A minibinder against a TetR/AcrR family transcriptional regulator

An arginine on a target helix is the most distinctive residue of this site, with a second arginine one turn along and a tyrosine-bearing loop nearby. The target is a TetR/AcrR family transcriptional regulator, and the starting design was a helical minibinder of 67 residues. All structures and binding effects described here were computed, not measured.

Target sequence: MSPSSSGARISSTARIGRVGRERKKGVVVAKSSKAEQAETRTSARRAAILVAARDRAEAEGWAAVTTRRLAEAIGYSQPVLYGHFRGGKTEIMRAVALEGFVELRLRCAAAVEQAADASAVDALAGAYLDFAGDHPAVYEAMFAQPIGARFAEEGNEPELRGAFTVLAEVIGDDTAAEVFWSALHGMSLLEAAGRMKIEDRTRRIGELTARFP

Starting binder: MTELEQTAKDIVRLQRQVAALRKRVASLEASGASGEELEEAEFRLADARELLAITQEYYAEQLRKSQ

Computed backbone of the complex, before any changes:
Amino acid sequence: MSPSSSGARISSTARIGRVGRERKKGVVVAKSSKAEQAETRTSARRAAILVAARDRAEAEGWAAVTTRRLAEAIGYSQPVLYGHFRGGKTEIMRAVALEGFVELRLRCAAAVEQAADASAVDALAGAYLDFAGDHPAVYEAMFAQPIGARFAEEGNEPELRGAFTVLAEVIGDDTAAEVFWSALHGMSLLEAAGRMKIEDRTRRIGELTARFP
Amino acid sequence: MTELEQTAKDIVRLQRQVAALRKRVASLEASGASGEELEEAEFRLADARELLAITQEYYAEQLRKSQ
Repeated sequence: MSPSSSGARISSTARIGRVGRERKKGVVVAKSSKAEQAETRTSARRAAILVAARDRAEAEGWAAVTTRRLAEAIGYSQPVLYGHFRGGKTEIMRAVALEGFVELRLRCAAAVEQAADASAVDALAGAYLDFAGDHPAVYEAMFAQPIGARFAEEGNEPELRGAFTVLAEVIGDDTAAEVFWSALHGMSLLEAAGRMKIEDRTRRIGELTARFP
Repeated sequence: MTELEQTAKDIVRLQRQVAALRKRVASLEASGASGEELEEAEFRLADARELLAITQEYYAEQLRKSQ
């Protein structure tokens, strides 16, 4: 059912039923209101749906992702899924894509932070390509929907803006960052299609980053 | 089975679940239970009520669409 593990096994709302309660470290803190508890249950159900969708998409592709199969995988009915995602699969896919931009930003930022200054651009490129390779279905969703109008646009989703900002800060110029992203996007797709030797990736990164001093 | 028929069955199932959880909470309160067991039963009751409400709203929407 769910790839890598059933989402129902780890994401069931029933199992997350204790999320709104403080852990017992010798003190019980009763600060959760009824509204906060309800929000926790709602957030937990949404998270479970997104985990199940991502796991199935990564294992079997987006064509295998349906609201019926997701509901079955996590022990909910289709009405419950639509109660959380009125737009159904399209809205779920968009939510997965936005999570992808957050993860991309975090992985790229971490790689840059750990790198010596002279190799920060190379580290950024490596982390980008690793992310796209590790999560091909999430990566597909990130660019299958019109998320954002243009790079660097102020009206774009915060997740997309955050990812672009990491690239732009490292590259030092918005237009150069757009070109850099375009190159990484192309390399990701060509690698996924088997049209580039993976063992040459480090050399390809070096060729790219030499143009972005 | 039609989607409306399945949804109606889900509503009945959830109504029975809510009723059972109400009884369990009342029983735990009457026995003086506290802590994790009572909190878990209350959480499950609240969850079942929310799922029932979502399913009932979905059913009403489907009836409106079918005219």

The starting design met the target through its second helix. Binder residues Phe43, Asp47, Glu50 and Leu51 gathered around target Arg41 and Arg45, while binder Tyr58 lay against target Pro79 and binder Glu61 paired with target Arg86. Each trial made one substitution in the best binder so far, called the incumbent.

1. Tyrosine was tried in place of Glu50, a second-helix residue that rested against target Arg41 and formed salt bridges with both it and Arg45. Per the model, binding moved downward relative to the incumbent, so glutamate stayed. The variant could not be placed reliably on the target. A neutral ring cannot form salt bridges, which probably explained the loss.

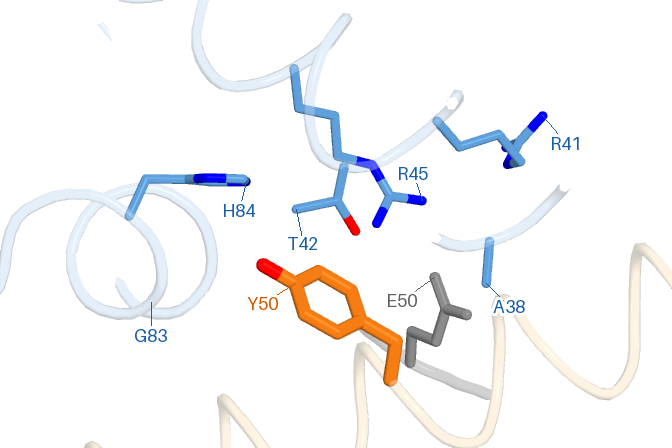
Tyrosine (orange) in place of binder Glu50 (gray), with target residues in blue, including Arg41 and Arg45. Only one of the repeated predictions is pictured each time, with dashes for its possible hydrogen bonds; some don't hold up in repeat predictions, and the text doesn't count them.

2. Methionine went in place of Leu51, which touched target Arg45 and Val80 from the second helix. Against the incumbent, this variant won on predicted affinity by a wide margin and was carried forward. Met51 kept both contacts and added target Tyr76, plausibly because its longer, flexible chain reached further. The binder also shifted: its Asp10 met target Ser77, its Gln6 hydrogen-bonded to target Arg68, and its Arg13 to the backbone of target Gly75. The bridge from binder Glu61 to target Arg86 was lost.

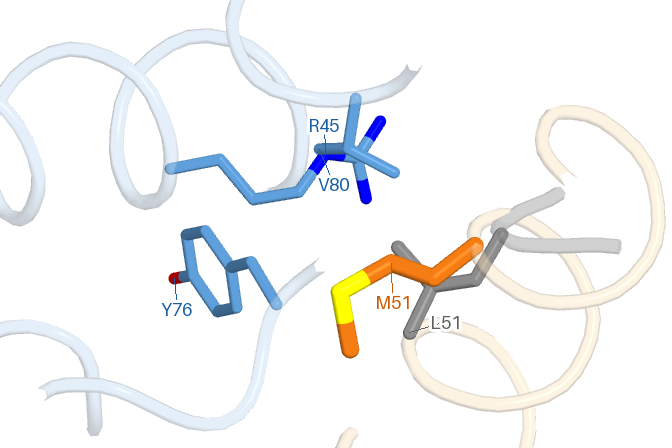
Methionine in place of binder Leu51, with target Arg45, Tyr76 and Val80.

3. Glutamine in place of Glu50 put an amide where a carboxylate had bridged target Arg41 and Arg45. With this substitution, computed binding came out far weaker than for the incumbent. No dependable bound arrangement emerged. Glutamine is nearly the same size and shape as glutamate, so the missing negative charge was the likeliest cause.

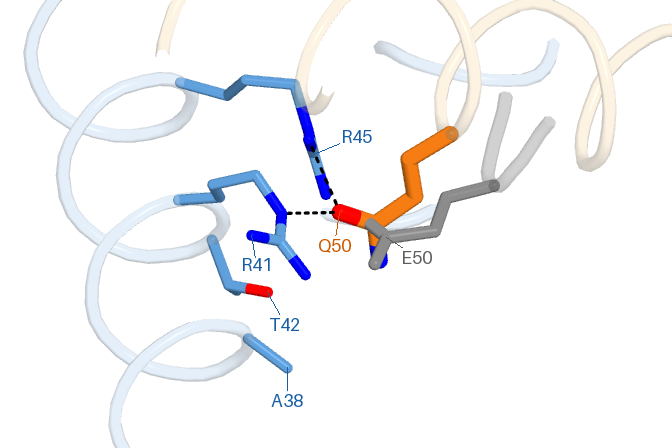
Glutamine in place of binder Glu50, with target Ala38, Arg41, Thr42 and Arg45.

4. Serine was put in place of Ala46, whose methyl group sat against target Arg41 from the second helix. Versus the incumbent, the variant was predicted to bind much worse. Its position on the target was uncertain. A hydroxyl may have been costly to bury there, and serine also favors a helix less than alanine does.

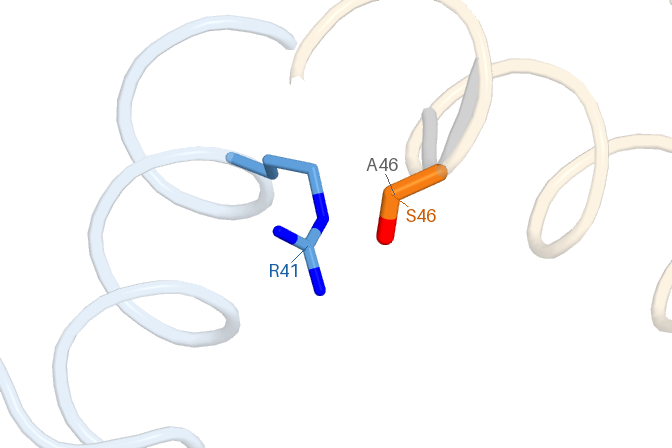
Serine in place of binder Ala46, overlaid on the earlier design's pose beside target Arg41.

5. On the first helix, tyrosine went in place of Leu14, which only grazed target Gly75. Modelled binding moved upward, and this variant became the incumbent. Tyr14 lay against target Tyr76 and Ser77 and hydrogen-bonded to the Ser77 backbone. As the binder resettled, its Gln6 lost the bond to target Arg68, and its Arg13 gave up packing against target Gly75 and a bond to the Tyr76 backbone. The ring's closer fit to the loop apparently outweighed those losses.

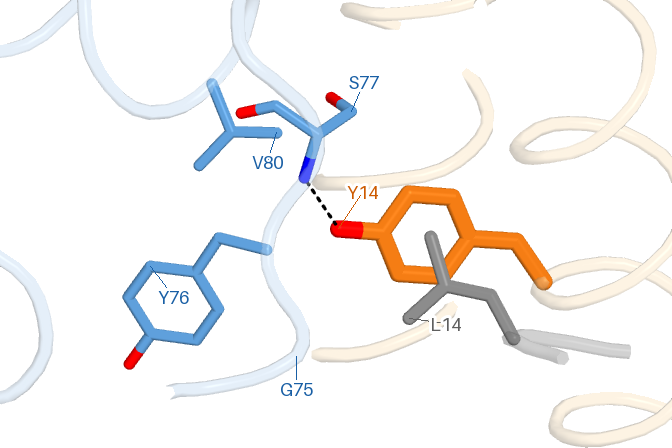
Tyrosine in place of binder Leu14, with target Gly75, Tyr76, Ser77 and Val80.

6. Leucine was tried in place of Asp47, a second-helix residue that leaned on target Arg45 and formed a salt bridge with it. Against the incumbent, the leucine variant lost heavily on predicted affinity. The model found no trustworthy placement for it. Leucine branches much as aspartate does, but it presumably left the arginine's charge less well compensated.

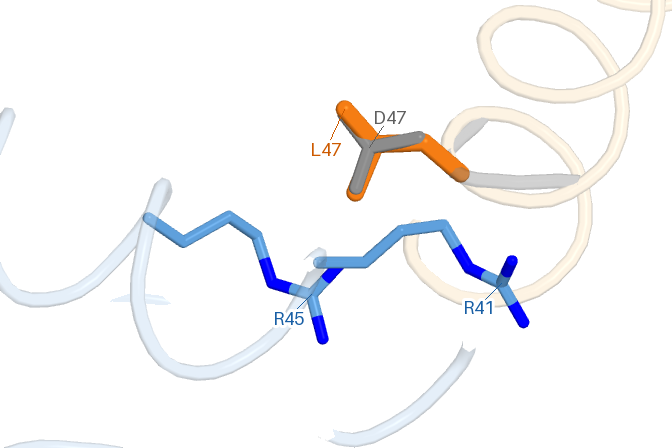
Leucine in place of binder Asp47, overlaid on the earlier design's pose with target Arg41 and Arg45.

7. Isoleucine in place of Tyr14 changed the side chain that lay along target Tyr76 and Ser77 and bonded to the latter's backbone. With isoleucine, predicted binding came out much weaker than for the incumbent. Ile14 made no lasting target contact, although the binder moved and its Arg13 regained a hydrogen bond to the backbone of target Tyr76. Like the original leucine, isoleucine seemed too short to engage the loop, and it had no hydroxyl to offer.

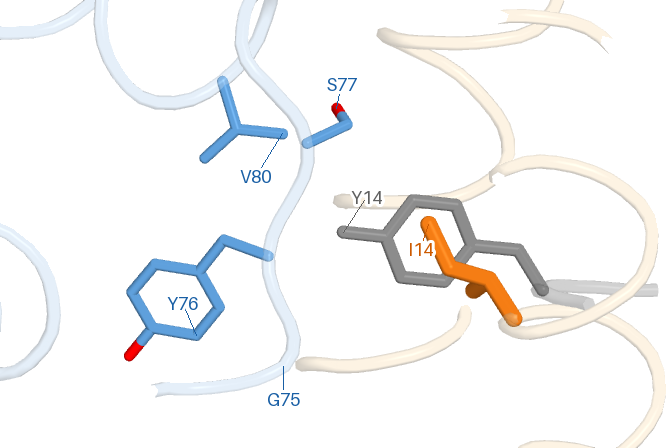
Isoleucine in place of binder Tyr14, with target Gly75, Tyr76, Ser77 and Val80.

8. Isoleucine was next put in place of Met51, which nestled among target Arg45, Tyr76 and Val80. Versus the incumbent, it bound far worse in the model. The complex was too uncertain for contacts to be assigned. Hydrophobicity alone was apparently insufficient, and a shorter chain branched near the backbone may have been unable to follow methionine's path.

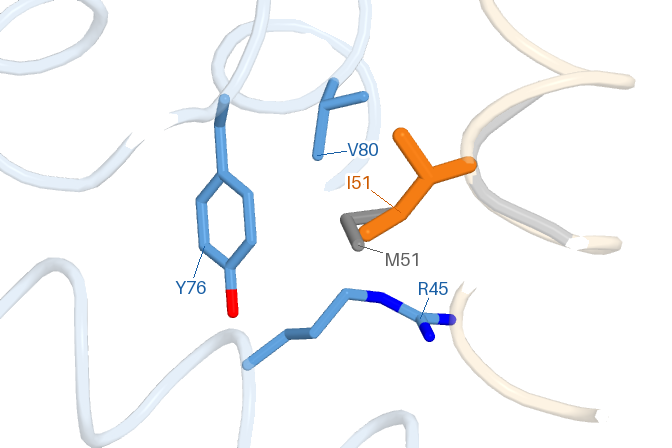
Isoleucine in place of binder Met51, with target Arg45, Tyr76 and Val80.

9. Isoleucine went in place of Phe43, whose ring extended from the second helix over target Thr40 and Arg41. Per the model, binding moved sharply downward relative to the incumbent. Ile43 kept only a glancing contact with target Arg41. A broad, flat ring can cover much of an arginine side chain, and the smaller branched group probably could not.

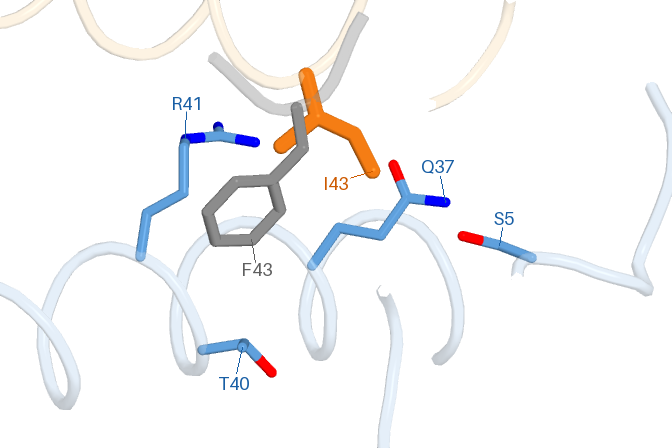
Isoleucine in place of binder Phe43, with target Ser5, Gln37, Thr40 and Arg41.

10. Phenylalanine in place of Met51 brought a ring to the position touching target Arg45, Tyr76 and Val80. Against the incumbent, this variant lost a great deal of computed affinity. Phe51 touched the same residues, but binder Glu50 lost its packing and salt bridge with target Arg41, which paired with binder Asp47 instead. The rigid ring may have disturbed the neighboring charge pairs.

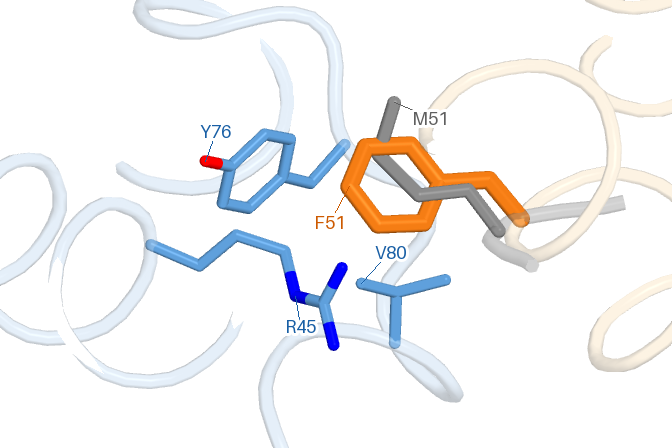
Phenylalanine in place of binder Met51, with target Arg45, Tyr76 and Val80.

11. Valine was tried in place of Arg13, which reached from the first helix to hydrogen-bond with the backbone of target Gly75. With valine, expected binding came out weaker than for the incumbent. Val13 had no persistent contact with the target. Its short side chain cannot donate a hydrogen bond, so the lost link to the loop was a reasonable explanation.

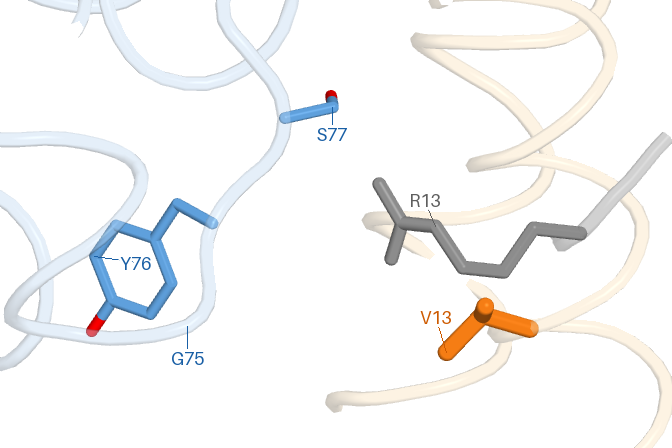
Valine in place of binder Arg13, with target Gly75, Tyr76 and Ser77.

12. Histidine went in place of Asp10, a first-helix residue resting against target Ser77. Versus the incumbent, the variant was predicted to bind far worse. His10 still touched that serine, so the contacts did not explain the result. The added bulk or the loss of negative charge could have mattered.

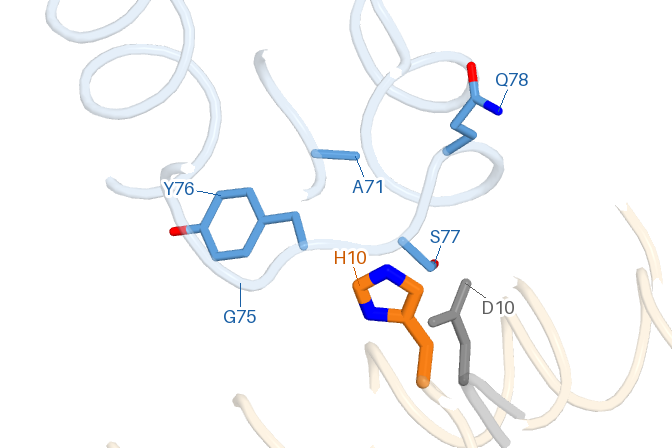
Histidine in place of binder Asp10, with target residues including Gly75, Tyr76 and Ser77.

13. Aspartate in place of Glu50 shortened the acid that lay against target Arg41 and bridged both it and Arg45. Per the model, binding moved upward, and the variant took over as incumbent. The binder adjusted its position, and Asp50 kept both salt bridges while now resting against target Arg45. The shorter, less flexible chain may have held the same charge in a better spot between the arginines.

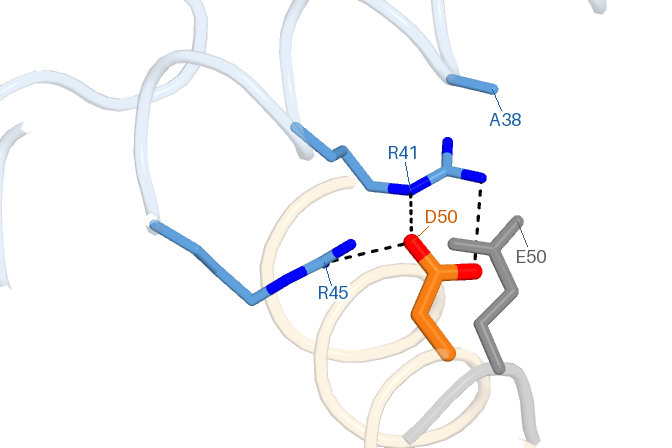
Aspartate in place of binder Glu50, with target Ala38, Arg41 and Arg45.

14. Lysine was put in place of Ala46, the small residue tucked against target Arg41. Against the incumbent, the lysine variant lost by a large margin on modelled affinity. No reliable binding geometry was obtained. A long, positive side chain would probably both crowd and repel the arginine. Together with the serine result, this suggested a preference for something small and nonpolar.

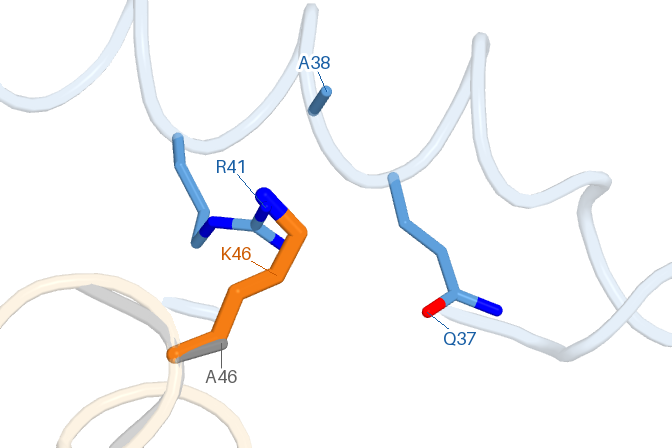
Lysine in place of binder Ala46, overlaid on the earlier design's pose with target Gln37, Ala38 and Arg41.

15. Glutamine was tried in place of Asp50, the salt-bridge partner of target Arg41 and Arg45. With glutamine, predicted binding came out far weaker than for the incumbent. The binder shifted, and Gln50 made only a hydrogen bond to target Arg45. Every neutral residue tried here fell behind the acid it replaced, pointing to charge as the main requirement.

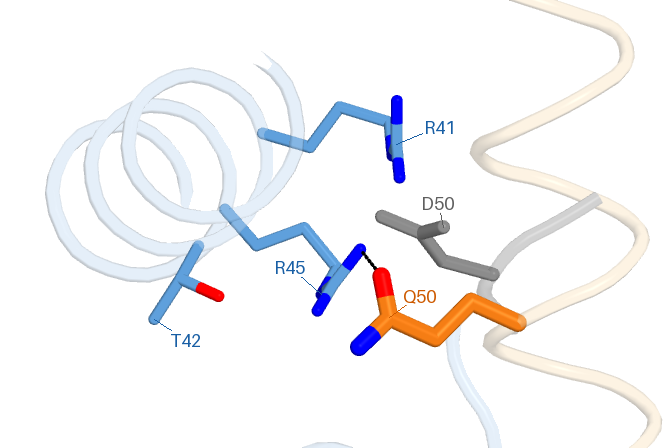
Glutamine in place of binder Asp50, with target Arg41, Thr42 and Arg45.

16. Aspartate went in place of Phe43, which by then lay against target Pro3 and Arg41. Versus the incumbent, it bound much worse in the prediction. The binder moved, and Asp43 formed a salt bridge with target Arg15 instead. As with isoleucine, losing the ring's broad surface was the likely cost, and a new charge pair did not appear to repay it.

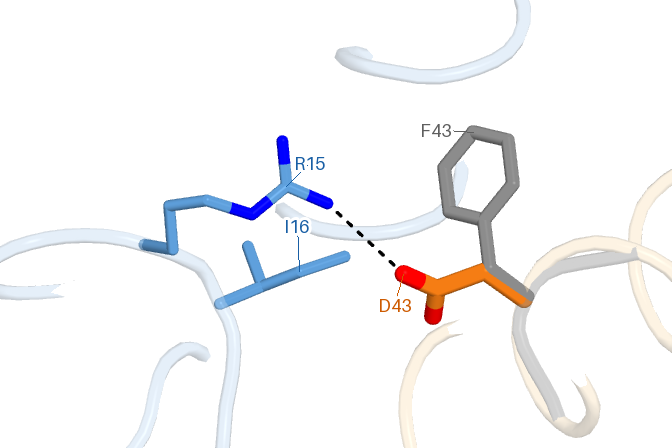
Aspartate in place of binder Phe43, with the old binder overlaid on the new pose near target Arg15 and Ile16.

17. Leucine was put in place of Tyr58, which sat against target Pro79 from late in the second helix. Computed binding moved steeply downward relative to the incumbent. The model could not settle on where this variant sat. Aromatic rings often stack favorably on proline, and leucine probably could not reproduce that contact.

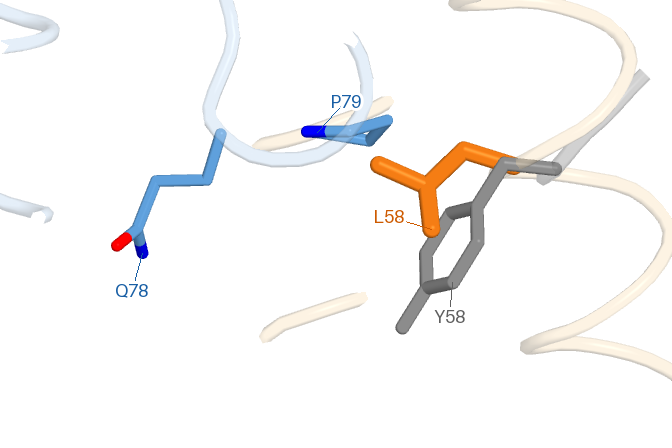
Leucine in place of binder Tyr58, overlaid on the earlier design's pose with target Gln78 and Pro79.

18. Glycine was tried in place of Arg44, a second-helix residue with no consistent target contact. Against the incumbent, the variant roughly tied on predicted affinity, and arginine was retained. The binder shifted, but Gly44 did not engage the target either. This side chain seemed to contribute little, even though it sat next to binder Phe43.

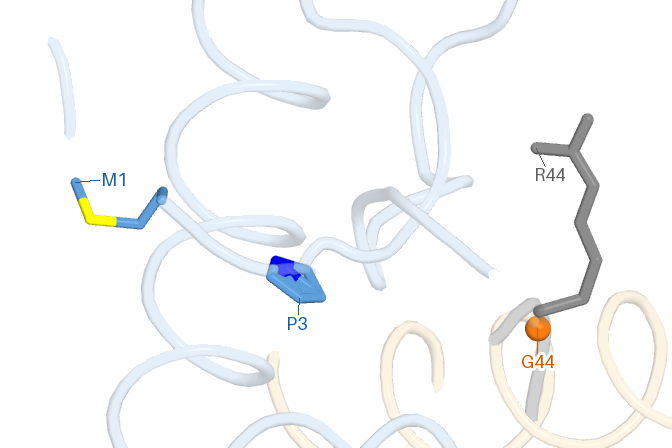
Glycine in place of binder Arg44, with target Met1 and Pro3.

The best design overall came from trial 13 and carried tyrosine in place of Leu14, aspartate in place of Glu50 and methionine in place of Leu51. It was predicted to bind far better than the starting design, and its interface was modelled with confidence.

Final binder: MTELEQTAKDIVRYQRQVAALRKRVASLEASGASGEELEEAEFRLADARDMLAITQEYYAEQLRKSQ

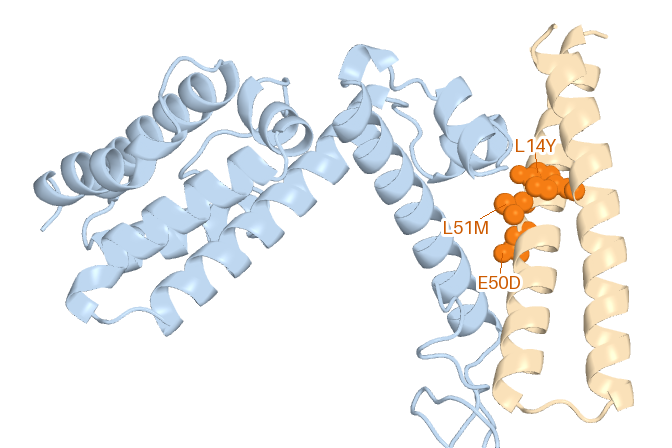
The whole final complex, with the target pale blue, the binder pale orange and side chains that differ from the start as orange spheres.

Around target Arg41 and Arg45, the predictions favored acids framed by nonpolar packing. On the binder, that meant aspartate at 47 and 50, an aromatic ring at 43 and a small alanine at 46. At binder position 51, flexible methionine suited the patch formed by target Arg45, Tyr76 and Val80 better than leucine, isoleucine or phenylalanine did.

Along the target loop from Gly75 to Ser77, the predictions favored long side chains able to hydrogen-bond to the backbone, namely binder Arg13 and Tyr14, with Asp10 alongside. They also preferred binder Tyr58 to leucine over target Pro79. In the final model, binder Ile54 touched target Pro79 and Val80, and binder Thr55 hydrogen-bonded to target Ser77, but neither position was varied.

The binder changes to avoid, according to these predictions, were neutral residues at 47 or 50, polar or bulky ones at 46, branched or aromatic ones at 51, histidine at 10, a short nonpolar chain at 13, and removal of the rings at 14, 43 or 58.